Engineer: The target is pyridoxine/pyridoxamine 5'-phosphate oxidase from Moraxellaceae.

Target sequence: MTDTIKDLSELRLSYEQGELVEDQVSNDPHEQFLNWFNFALEAQLHEPYAMYLATADGQGHPHVRTVLLRGATDLGYDFYTNYDSQKGLDIEENPCAEILFYWPSLERQIRIHGQVIKISEQESAEYYHKRPRESQIAAHVSTPQSGTIENRQTLQQKFETLSEEVKQQSVLDKPAFWGGYRLQATSYEFWQGRPNRLHDRLQYIKQDTTWTLQRLMP

Starting minibinder sequence: MGKFNLPLDEFAELSPNESEDAKEIFRRLMEYVVEKGGVSPDDNEEIRKAAKEFYEENKEAVRKFLLKLGPMKLIYYLSFAGLLPDPSAY

Predicted complex (target, then binder):
């Protein structure tokens, strides 16, 4: 059936609408991020707060996974995790990291490069205790992250057992291995898909206390 | 109708057009949720349930209102209300 085989050149995506131009973006890349994030939320994209975090160990071996944005201020971009995970081990050896937001239905990407610091135990505990009780319990049973477990049923039983054990506790303490990281941005790239593969790419680079803006080749 | 069936026009007197106002307006919204929910302001689980119910009964209006305050206000609300995935799930 020849109509199921398509010439890949005919599958070009037409990127119409949504220009990204130098004189229309915010001077502050954090503000520009918030504008695009607000639009993604207004458009009701699926999990627009999901981002891909790239890390590397002390020898430069790269690792990448999804993390969830849970804080965004001019101080940085926050996510919470198990410190003993691969991402946590990488960050302790090499604080350089990059996050990528990819919103294919908008034909948009945002890359944010910077250095990661650990959020204080006080801040992490405050966030932990605002989570639903079930989420607090799950943090205790999800250790070690990426470790092995016999099956799904054993995992569910651990959760139910701990839930019963702590049932009468009004406060469940944050595990020491759980907490927040903050990526402190040193550069941003905003990417907008455009017709004829002439995509708009605008990069902000931090210079002391200000940002310089430049257009990148597609 | 749920207990949160009042329109959000009761917040029309709040001005969401400045960042300092946005923090105060968000605080007032949470106080409204506590009051209309009939829950203790000292019980996070009761407040969470009320916040979830308020959102679910008024989803489009609450989303629109919170997004006027800023995208992170919507994220903070949904996270507190237990309407987002566990942040350490990945």
């Amino acid at each position: 059936m020849t109509d199921t085989i398509k010439d890949l050149s005919e599958l070009r995506l037409s990127y119409e609408q949504g220009e990204l131009v130098e004189d229309q973006v915010s001077n502050d890349p954090h503000e520009q991020f918030l504008n695009w994030f607000n639009f993604a939320l207004e458009a009701q994209l699926h999990e627009p707060y999901a981002m891909y975090l790239a890390t590397a160990d002390g020898q430069g071996h790269p690792h990448v996974r999804t993390v969830l944005l849970r804080g965004a201020t001019d101080l940085g971009y926050d996510f919470y995790t198990n410190y003993d995970s691969q991402k946590g081990l990488d960050i302790e050896e090499n604080p350089c990291a990059e996050i990528l937001f990819y919103w294919p239905s908008l034909e948009r990407q945002i890359r944010i490069h910077g250095q990661v610091i650990k959020i204080s135990e006080q801040e992490s505990a405050e966030y932990y205790h605002k989570r639903p009780r079930e989420s607090q319990i799950a943090a205790h049973v999800s250790t070690p992250q990426s470790g092995t477990i016999e099956n799904r049923q054993t995992l569910q039983q651990k959760f139910e057992t701990l839930s019963e054990e702590v049932k009468q506790q009004s406060v469940l303490d944050k595990p020491a291995f759980w907490g927040g990281y903050r990526l402190q941005a040193t550069s941003y790239e905003f990417w907008q898909g455009r017709p004829n593969r002439l995509h708009d790419r605008l990069q902000y680079i931090k210079q002391d206390t200000t940002w310089t803006l430049q257009r990148l080749m597609p | 109708m749920g207990k949160f069936n009042l329109p959000l026009d009761e917040f029309a007197e709040l001005s969401p057009n400045e960042s300092e106002d946005a923090k105060e307006i968000f605080r007032r919204l949470m106080e409204y949720v506590v009051e209309k929910g009939g829950v203790s302001p000292d019980d996070n689980e009761e407040i969470r349930k009320a916040a979830k119910e308020f959102y679910e009964e008024n989803k489009e209006a609450v989303r629109k209102f919170l997004l006027k305050l800023g995208p992170m206000k919507l994220i903070y609300y949904l996270s507190f209300a237990g309407l987002l995935p566990d942040p350490s799930a990945y």

Analyst: All structures here are computed models, and all binding outcomes are predictions rather than measurements.

Engineer: True or false: the binder mutations P71M, M72Y and P87E would boost affinity for the target.

Analyst: False; predicted affinity drops sharply. In the starting design, our baseline, binder P71 rests against target L34, F37 and N38, M72 against target F37, G71 and A72, and P87 against target Y127 and R131. The variant cannot be placed reliably, so its contacts are unknown and no single mutation takes the blame.

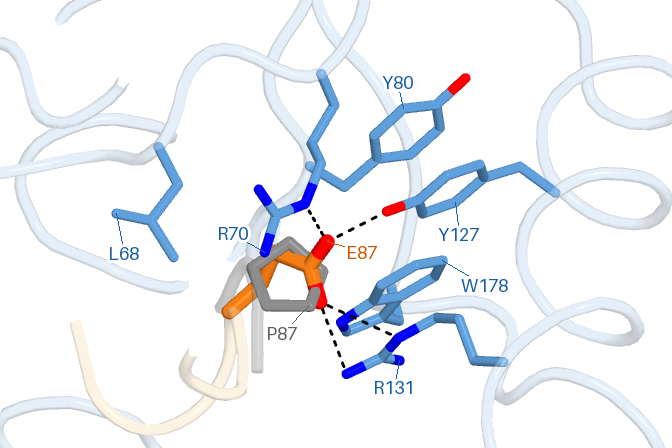
Binder P87E, with the old side chain gray, the new one orange and target residues, including R70, Y127 and R131, blue. Dashes in these pictures mark polar contacts in a single prediction; the description keeps to bonds found in a majority of the models.

Engineer: Is binding worse or better with L84F, P85I and D86P?

Analyst: Much worse, by prediction. In this binder loop, L84 and P85 lie against target Y49, the P85 backbone hydrogen-bonds to target R70, and D86 only grazes the surface. Moving a proline could reshape the loop, but no dependable binding arrangement emerges to check that against.

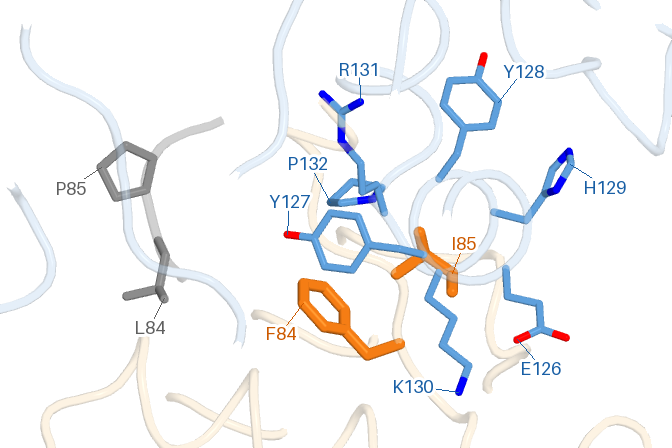
Binder P85I and L84F, with the variant overlaid on the baseline's pose and target residues E126 through P132 drawn.

Engineer: Would E60F, P71V and L74F strengthen the binder's grip?

Analyst: No, the predicted grip is far weaker. Binder E60 originally hydrogen-bonds to target Q44, while P71 and L74, in helix 4, meet the target helix bearing L34, F37 and L41. The replacements may upset that fit, though the variant's position is too uncertain to tell.

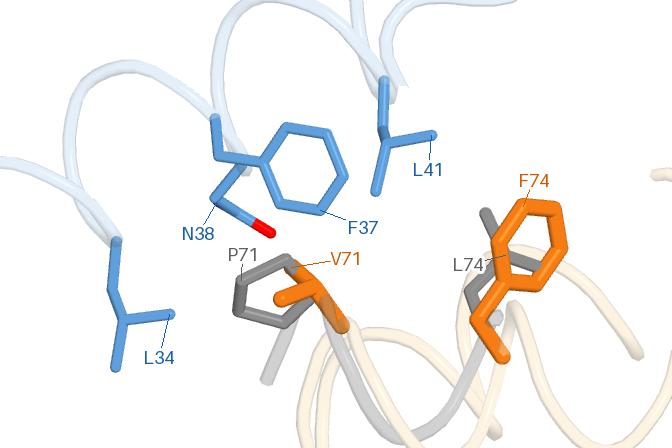
Binder P71V and L74F with target L34, F37, N38 and L41.

Engineer: Tell me whether the K3E, Y76E and S88D variant gains or loses affinity.

Analyst: It gains predicted affinity and becomes the baseline. Binder position 3 has no stable contact either way, and Y76E gives up a faint touch on target R70, G71 and A72. Binder D88 keeps serine's hydrogen bond and packing with target W178. Elsewhere, binder M72 picks up target R70, and P87 picks up target W178. Extra negative charge may suit the site's arginines and lysine, but the contacts single out no mutation.

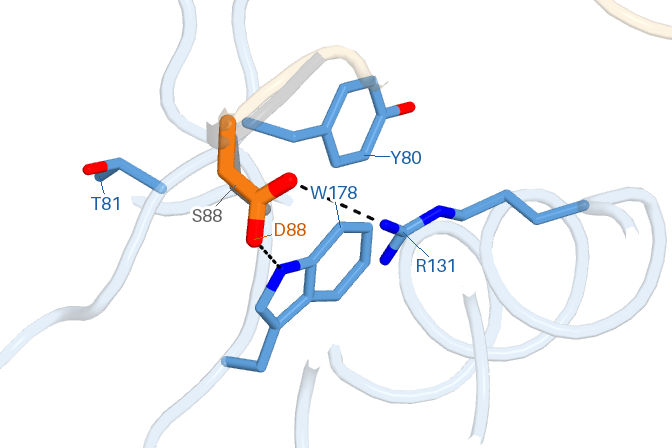
Binder S88D with target Y80, T81, R131 and W178.

Engineer: Does a variant with R48K, P71D and P87Y outperform that baseline?

Analyst: No, it is predicted to underperform badly, with no reliable placement. Binder R48, in helix 3, had hydrogen-bonded to the backbone of target K130 and R131, which lysine may not reproduce. P71D puts charge at a position that faced hydrophobic target L34 and F37, and P87Y adds bulk where proline sat among target Y80, Y127, R131 and W178. Any of these could hurt.

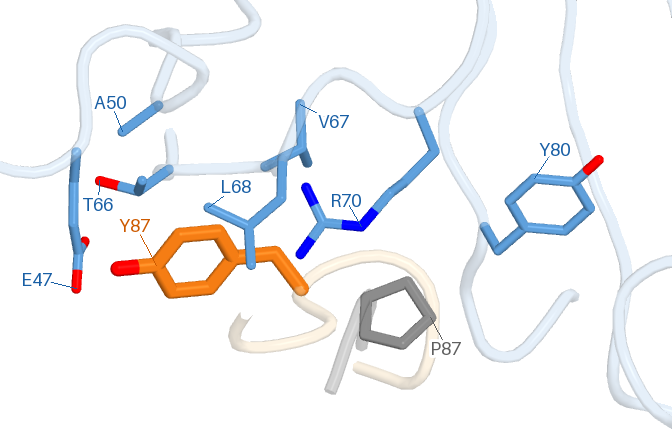
Binder P87Y, with the variant overlaid on the baseline's pose and target residues including L68, R70 and Y80 drawn.

Engineer: Is the combination of E45M, R63E and L67I neutral for binding?

Analyst: No, it is strongly detrimental in the model. Along binder helix 3, M45 loses glutamate's hydrogen bond to the target R133 backbone, and E63 loses arginine's to the target L41 backbone. Binder I67 still meets target L41 and E42, but L74 comes away from L41. The lost backbone bonds are a plausible cause.

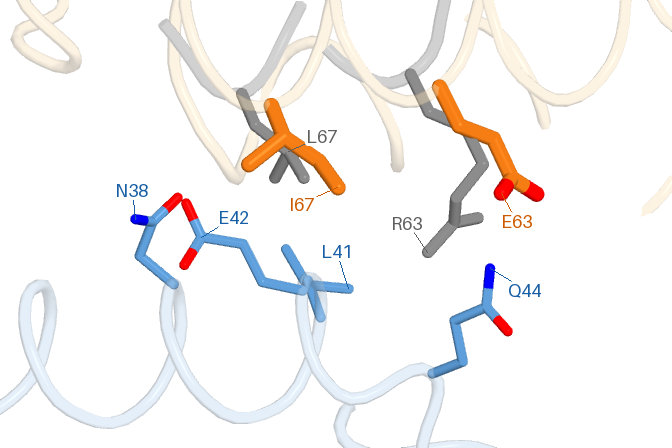
Binder L67I and R63E with target N38, L41, E42 and Q44.

Engineer: True or false: N17R, S79T and P87D would raise affinity.

Analyst: True, predicted affinity goes up, and this becomes the baseline. Binder N17 had no lasting contact, whereas R17 forms a salt bridge with target E31, hydrogen-bonds to N35 and lies along L34. Binder T79 trades a hydrogen bond to target Y127 for packing. Binder D87 stays among target Y80, Y127 and W178, adding salt bridges to R70 and R131 and a hydrogen bond to Y127. The new charge pairs probably outweigh some packing lost at binder L84, P85 and D88, though the trial isolates no mutation.

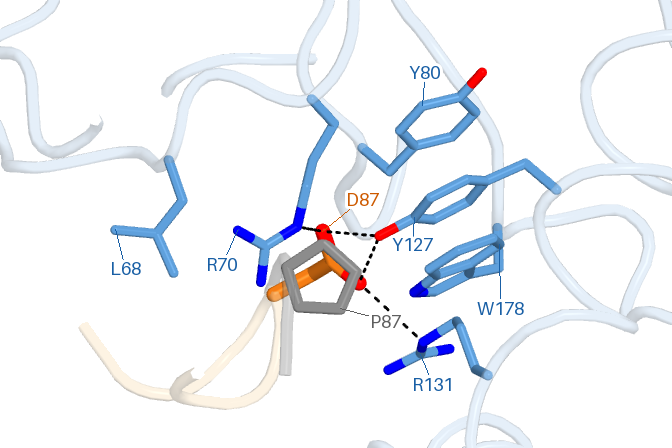
Binder P87D with target R70, Y80, Y127, R131 and W178.

Engineer: Is binding worse or better with E45K, R48I and K59M?

Analyst: Far worse, as modelled. Binder K45 lets go of target R133, perhaps through charge repulsion. Binder I48 still touches target P132, but its side chain cannot hydrogen-bond to the neighbouring backbone. K59M removes only a glancing contact with target Q44. Binder R17 also loses its salt bridge to target E31, suggesting a wider disturbance.

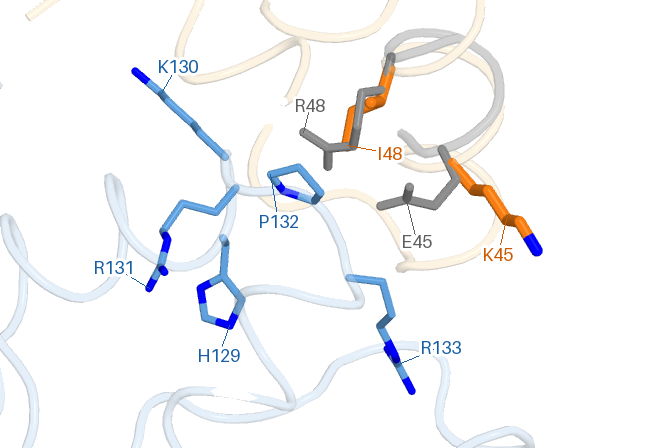
Binder R48I and E45K with target H129 through R133.

Engineer: Would K59H, R63Q and D86Q tighten the binder's hold?

Analyst: No, the computed hold weakens. In the baseline, binder D86 has a salt bridge to target R131 and a hydrogen bond to S135; neutral Q86 merely leans on S135. Binder Q63 loses the bond to the target L41 backbone, and H59 finds no regular partner. Those missing polar interactions likely explain the decline.

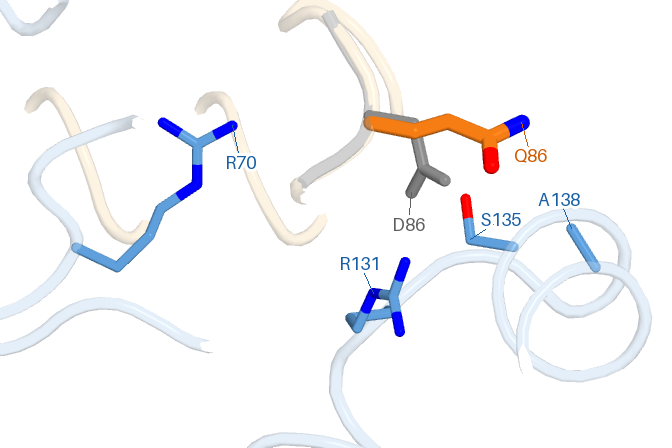
Binder D86Q with target R70, R131, S135 and A138.

Engineer: Tell me whether the E18F, R63H and M72F variant gains or loses affinity.

Analyst: It loses predicted affinity. The mutated sites explain little: binder H63 and F72 keep their predecessors' contacts, and E18F gives up only a brush with target L34. The cost may be indirect, since binder R17 and E45 lose their hydrogen bonds to target N35 and R133, respectively.

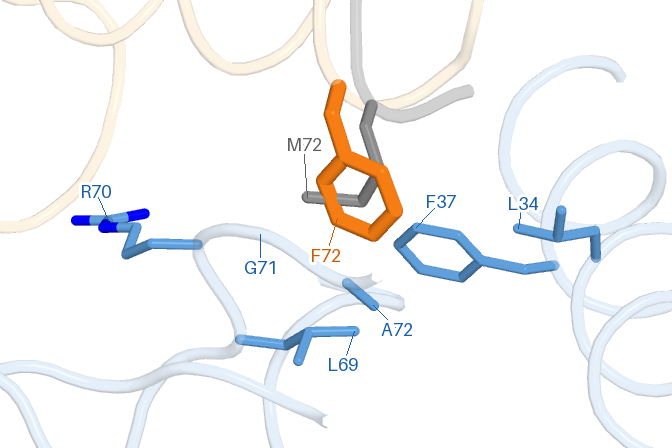
Binder M72F with target F37 and L69 through A72.

Engineer: Does the R17W, L84M and D86E variant outperform the baseline?

Analyst: No, it falls far short in the prediction. Binder E86 preserves the bonds to target R131 and S135, and M84 keeps target Y49 while adding R70. Binder W17, however, loses arginine's hold on target E31, L34 and N35. That makes R17W the likeliest cause, as tryptophan cannot form the salt bridge.

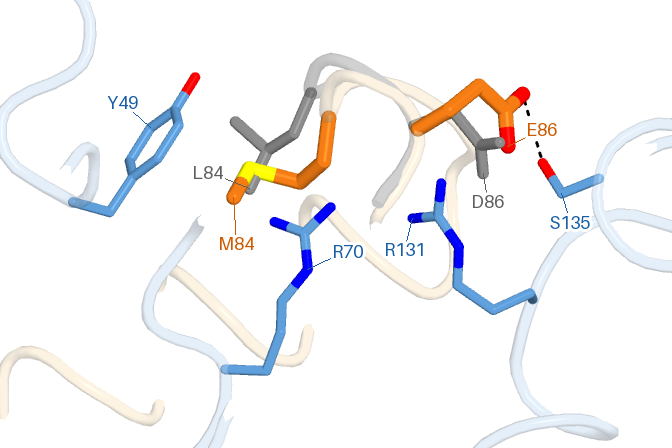
Binder D86E and L84M with target Y49, R70, R131 and S135.

Engineer: Are R48M, M72F and D87I together a neutral change?

Analyst: No, they are predicted to be very harmful. Binder M48 leaves the target's K130 to P132 stretch, while F72 again keeps methionine's contacts. Binder I87 touches target L68 and bonds to R70 through its own backbone, but aspartate's salt bridges are gone. Binder D86 now pairs with target R70, apparently too little to compensate.

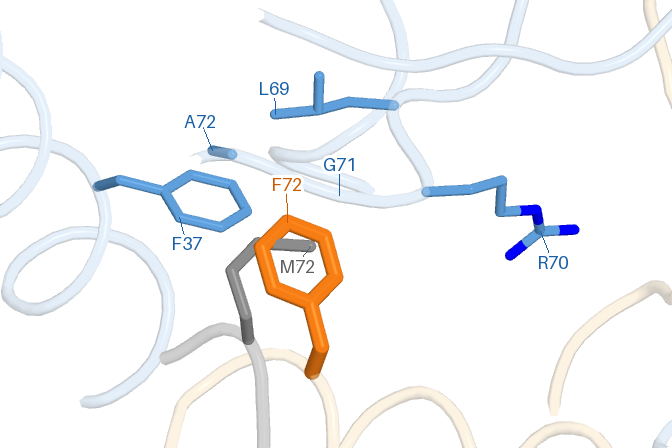
Binder M72F with target F37, L69, R70, G71 and A72.

Engineer: True or false: E45L, R63Q and E76S would boost affinity.

Analyst: False; expected affinity goes down. Binder L45 and Q63 lose the hydrogen bonds to the target backbone at R133 and L41. Binder E76, which had no stable partner when introduced, pairs with target K130 in the current baseline, and serine forfeits that salt bridge. Each loss may contribute.

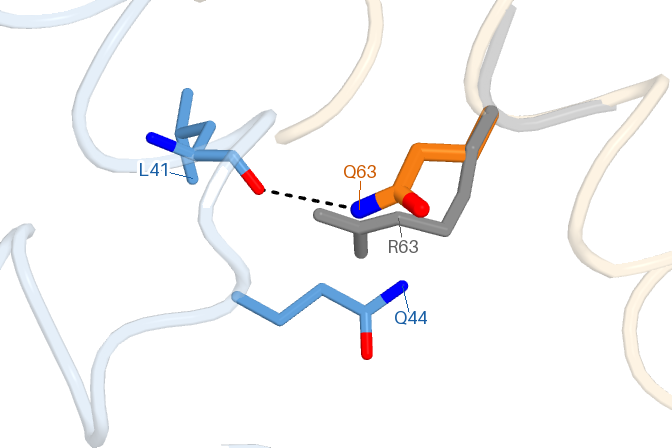
Binder R63Q with target L41 and Q44.

Engineer: Is binding worse or better with R48S, L67E and D88A?

Analyst: Much worse, the model predicts. Binder S48 seems too short to reach the target backbone that arginine held. Binder E67 loses leucine's contact with target L41 and sits against E42, where like charges may repel. D88A removes only light contacts in this baseline. Binder R17 also switches from target E31 to target D28 and D74.

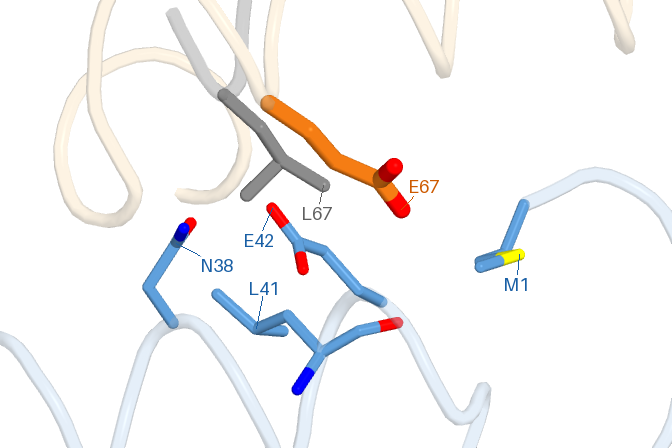
Binder L67E with target N38, L41 and E42.

Engineer: Would R48Q, I75F and D87E strengthen the grip?

Analyst: No, the predicted grip weakens greatly. Binder E87 retains the salt bridges to target R70 and R131, and F75 keeps target F37 and Y49 while adding L41. But binder Q48 only skims target K130 through R133, and R17 loses its bonds to target E31 and N35. Those losses look the more likely explanation.

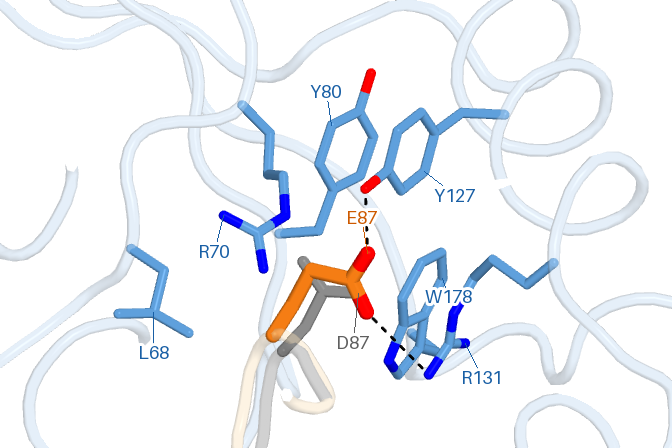
Binder D87E with target R70, Y80, Y127 and R131.

Engineer: Tell me whether the R48L, L67I and P85G variant gains or loses affinity.

Analyst: It loses a great deal of predicted affinity. Binder L48 keeps contact with target P132 but lacks arginine's hydrogen bonds, suggesting that packing alone is insufficient there. Binder I67 retains leucine's partners. Binder G85 keeps its backbone bond to target R70 but no longer covers Y49, and may loosen the loop. Binder R17 again parts from target E31.

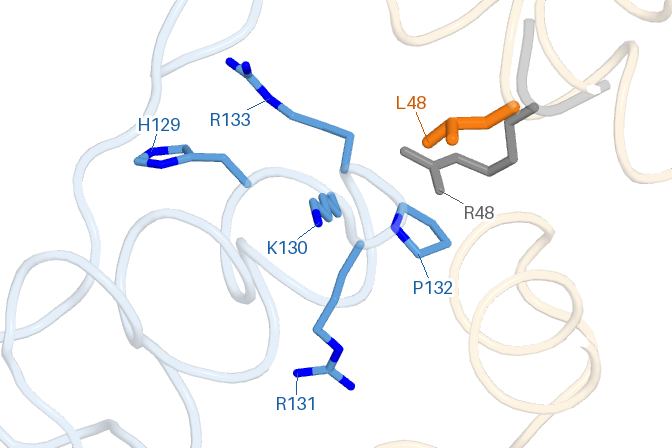
Binder R48L with target K130, R131, P132 and R133.

Engineer: Does the L67G, L74K and P85L variant outperform the baseline?

Analyst: No, its computed binding is far poorer. Binder L67 and L74 both covered target L41, and neither replacement does; binder R63 loses its bond there too. Binder K74 gains a salt bridge to target E42, and L85 adds contact with target E47 and a backbone bond to Y49. These gains seemingly cannot make up for uncovering hydrophobic L41.

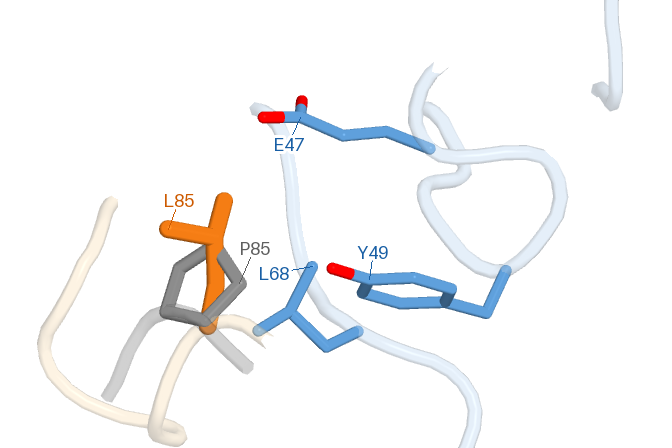
Binder P85L with target E47, Y49 and L68.

Engineer: Is combining E60F, L74Y and L84A neutral for binding?

Analyst: No, it is predicted to be detrimental. Binder Y74 still meets target L41, and E60F removes what is now only a slight touch on target Q44. Small A84 hardly reaches target Y49, where leucine packed, and binder P71 loses target L34. Thinner hydrophobic contact may account for the result.

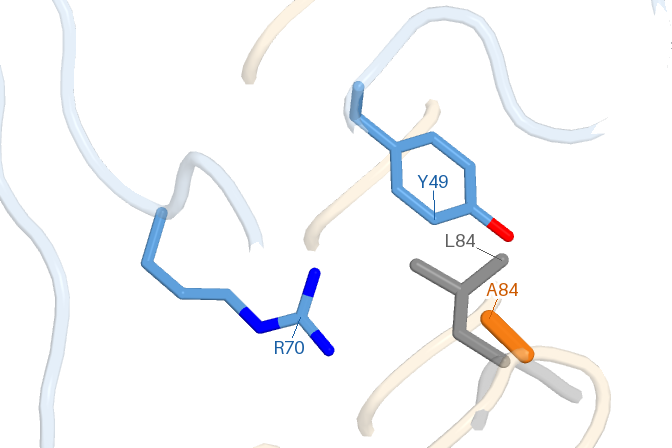
Binder L84A with target Y49 and R70.

Engineer: Which design comes out best overall?

Analyst: The one carrying K3E, Y76E and S88D together with N17R, S79T and P87D. It is predicted to bind better than the start, and its interface is modelled with confidence.

Final sequence: MGEFNLPLDEFAELSPRESEDAKEIFRRLMEYVVEKGGVSPDDNEEIRKAAKEFYEENKEAVRKFLLKLGPMKLIEYLTFAGLLPDDDAY

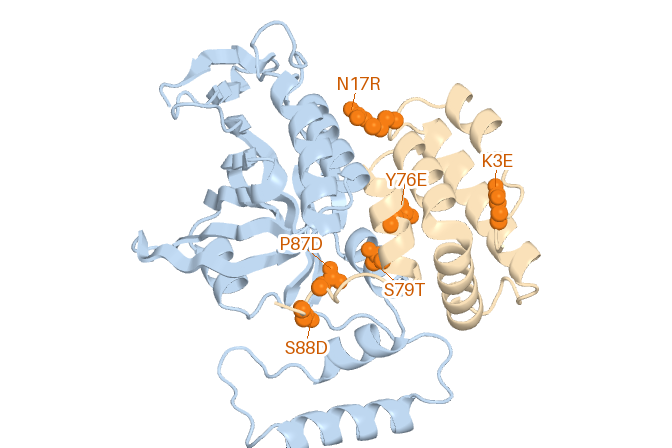
The whole final complex, with the target pale blue, the binder pale orange and side chains that differ from the start as orange spheres.

Engineer: What does this target want from a binder?

Analyst: The predictions favor a hydrophobic centre flanked by matched charges and hydrogen bonds, although each position's role is inferred from grouped mutations. At the centre, nonpolar binder L67, P71, M72, L74 and I75 cover the target surface around F37 and L41, while binder L84 and P85 cover target Y49.

Around that centre, they favor acids facing the target's basic residues: binder D87 with target R70 and R131, D86 with R131, and E76 with K130. Arginine suits binder position 17, opposite target E31, and positions 48 and 63, where it hydrogen-bonds to the target backbone, as binder E45 also does.

They argue against replacing binder R48 or P71, since every variant that does so fares far worse. They also discourage removing the charges at binder positions 17, 86 and 87, or shrinking or charging the side chains over target L41 and Y49. A new salt bridge looks most useful when the hydrophobic centre and the backbone hydrogen bonds stay in place.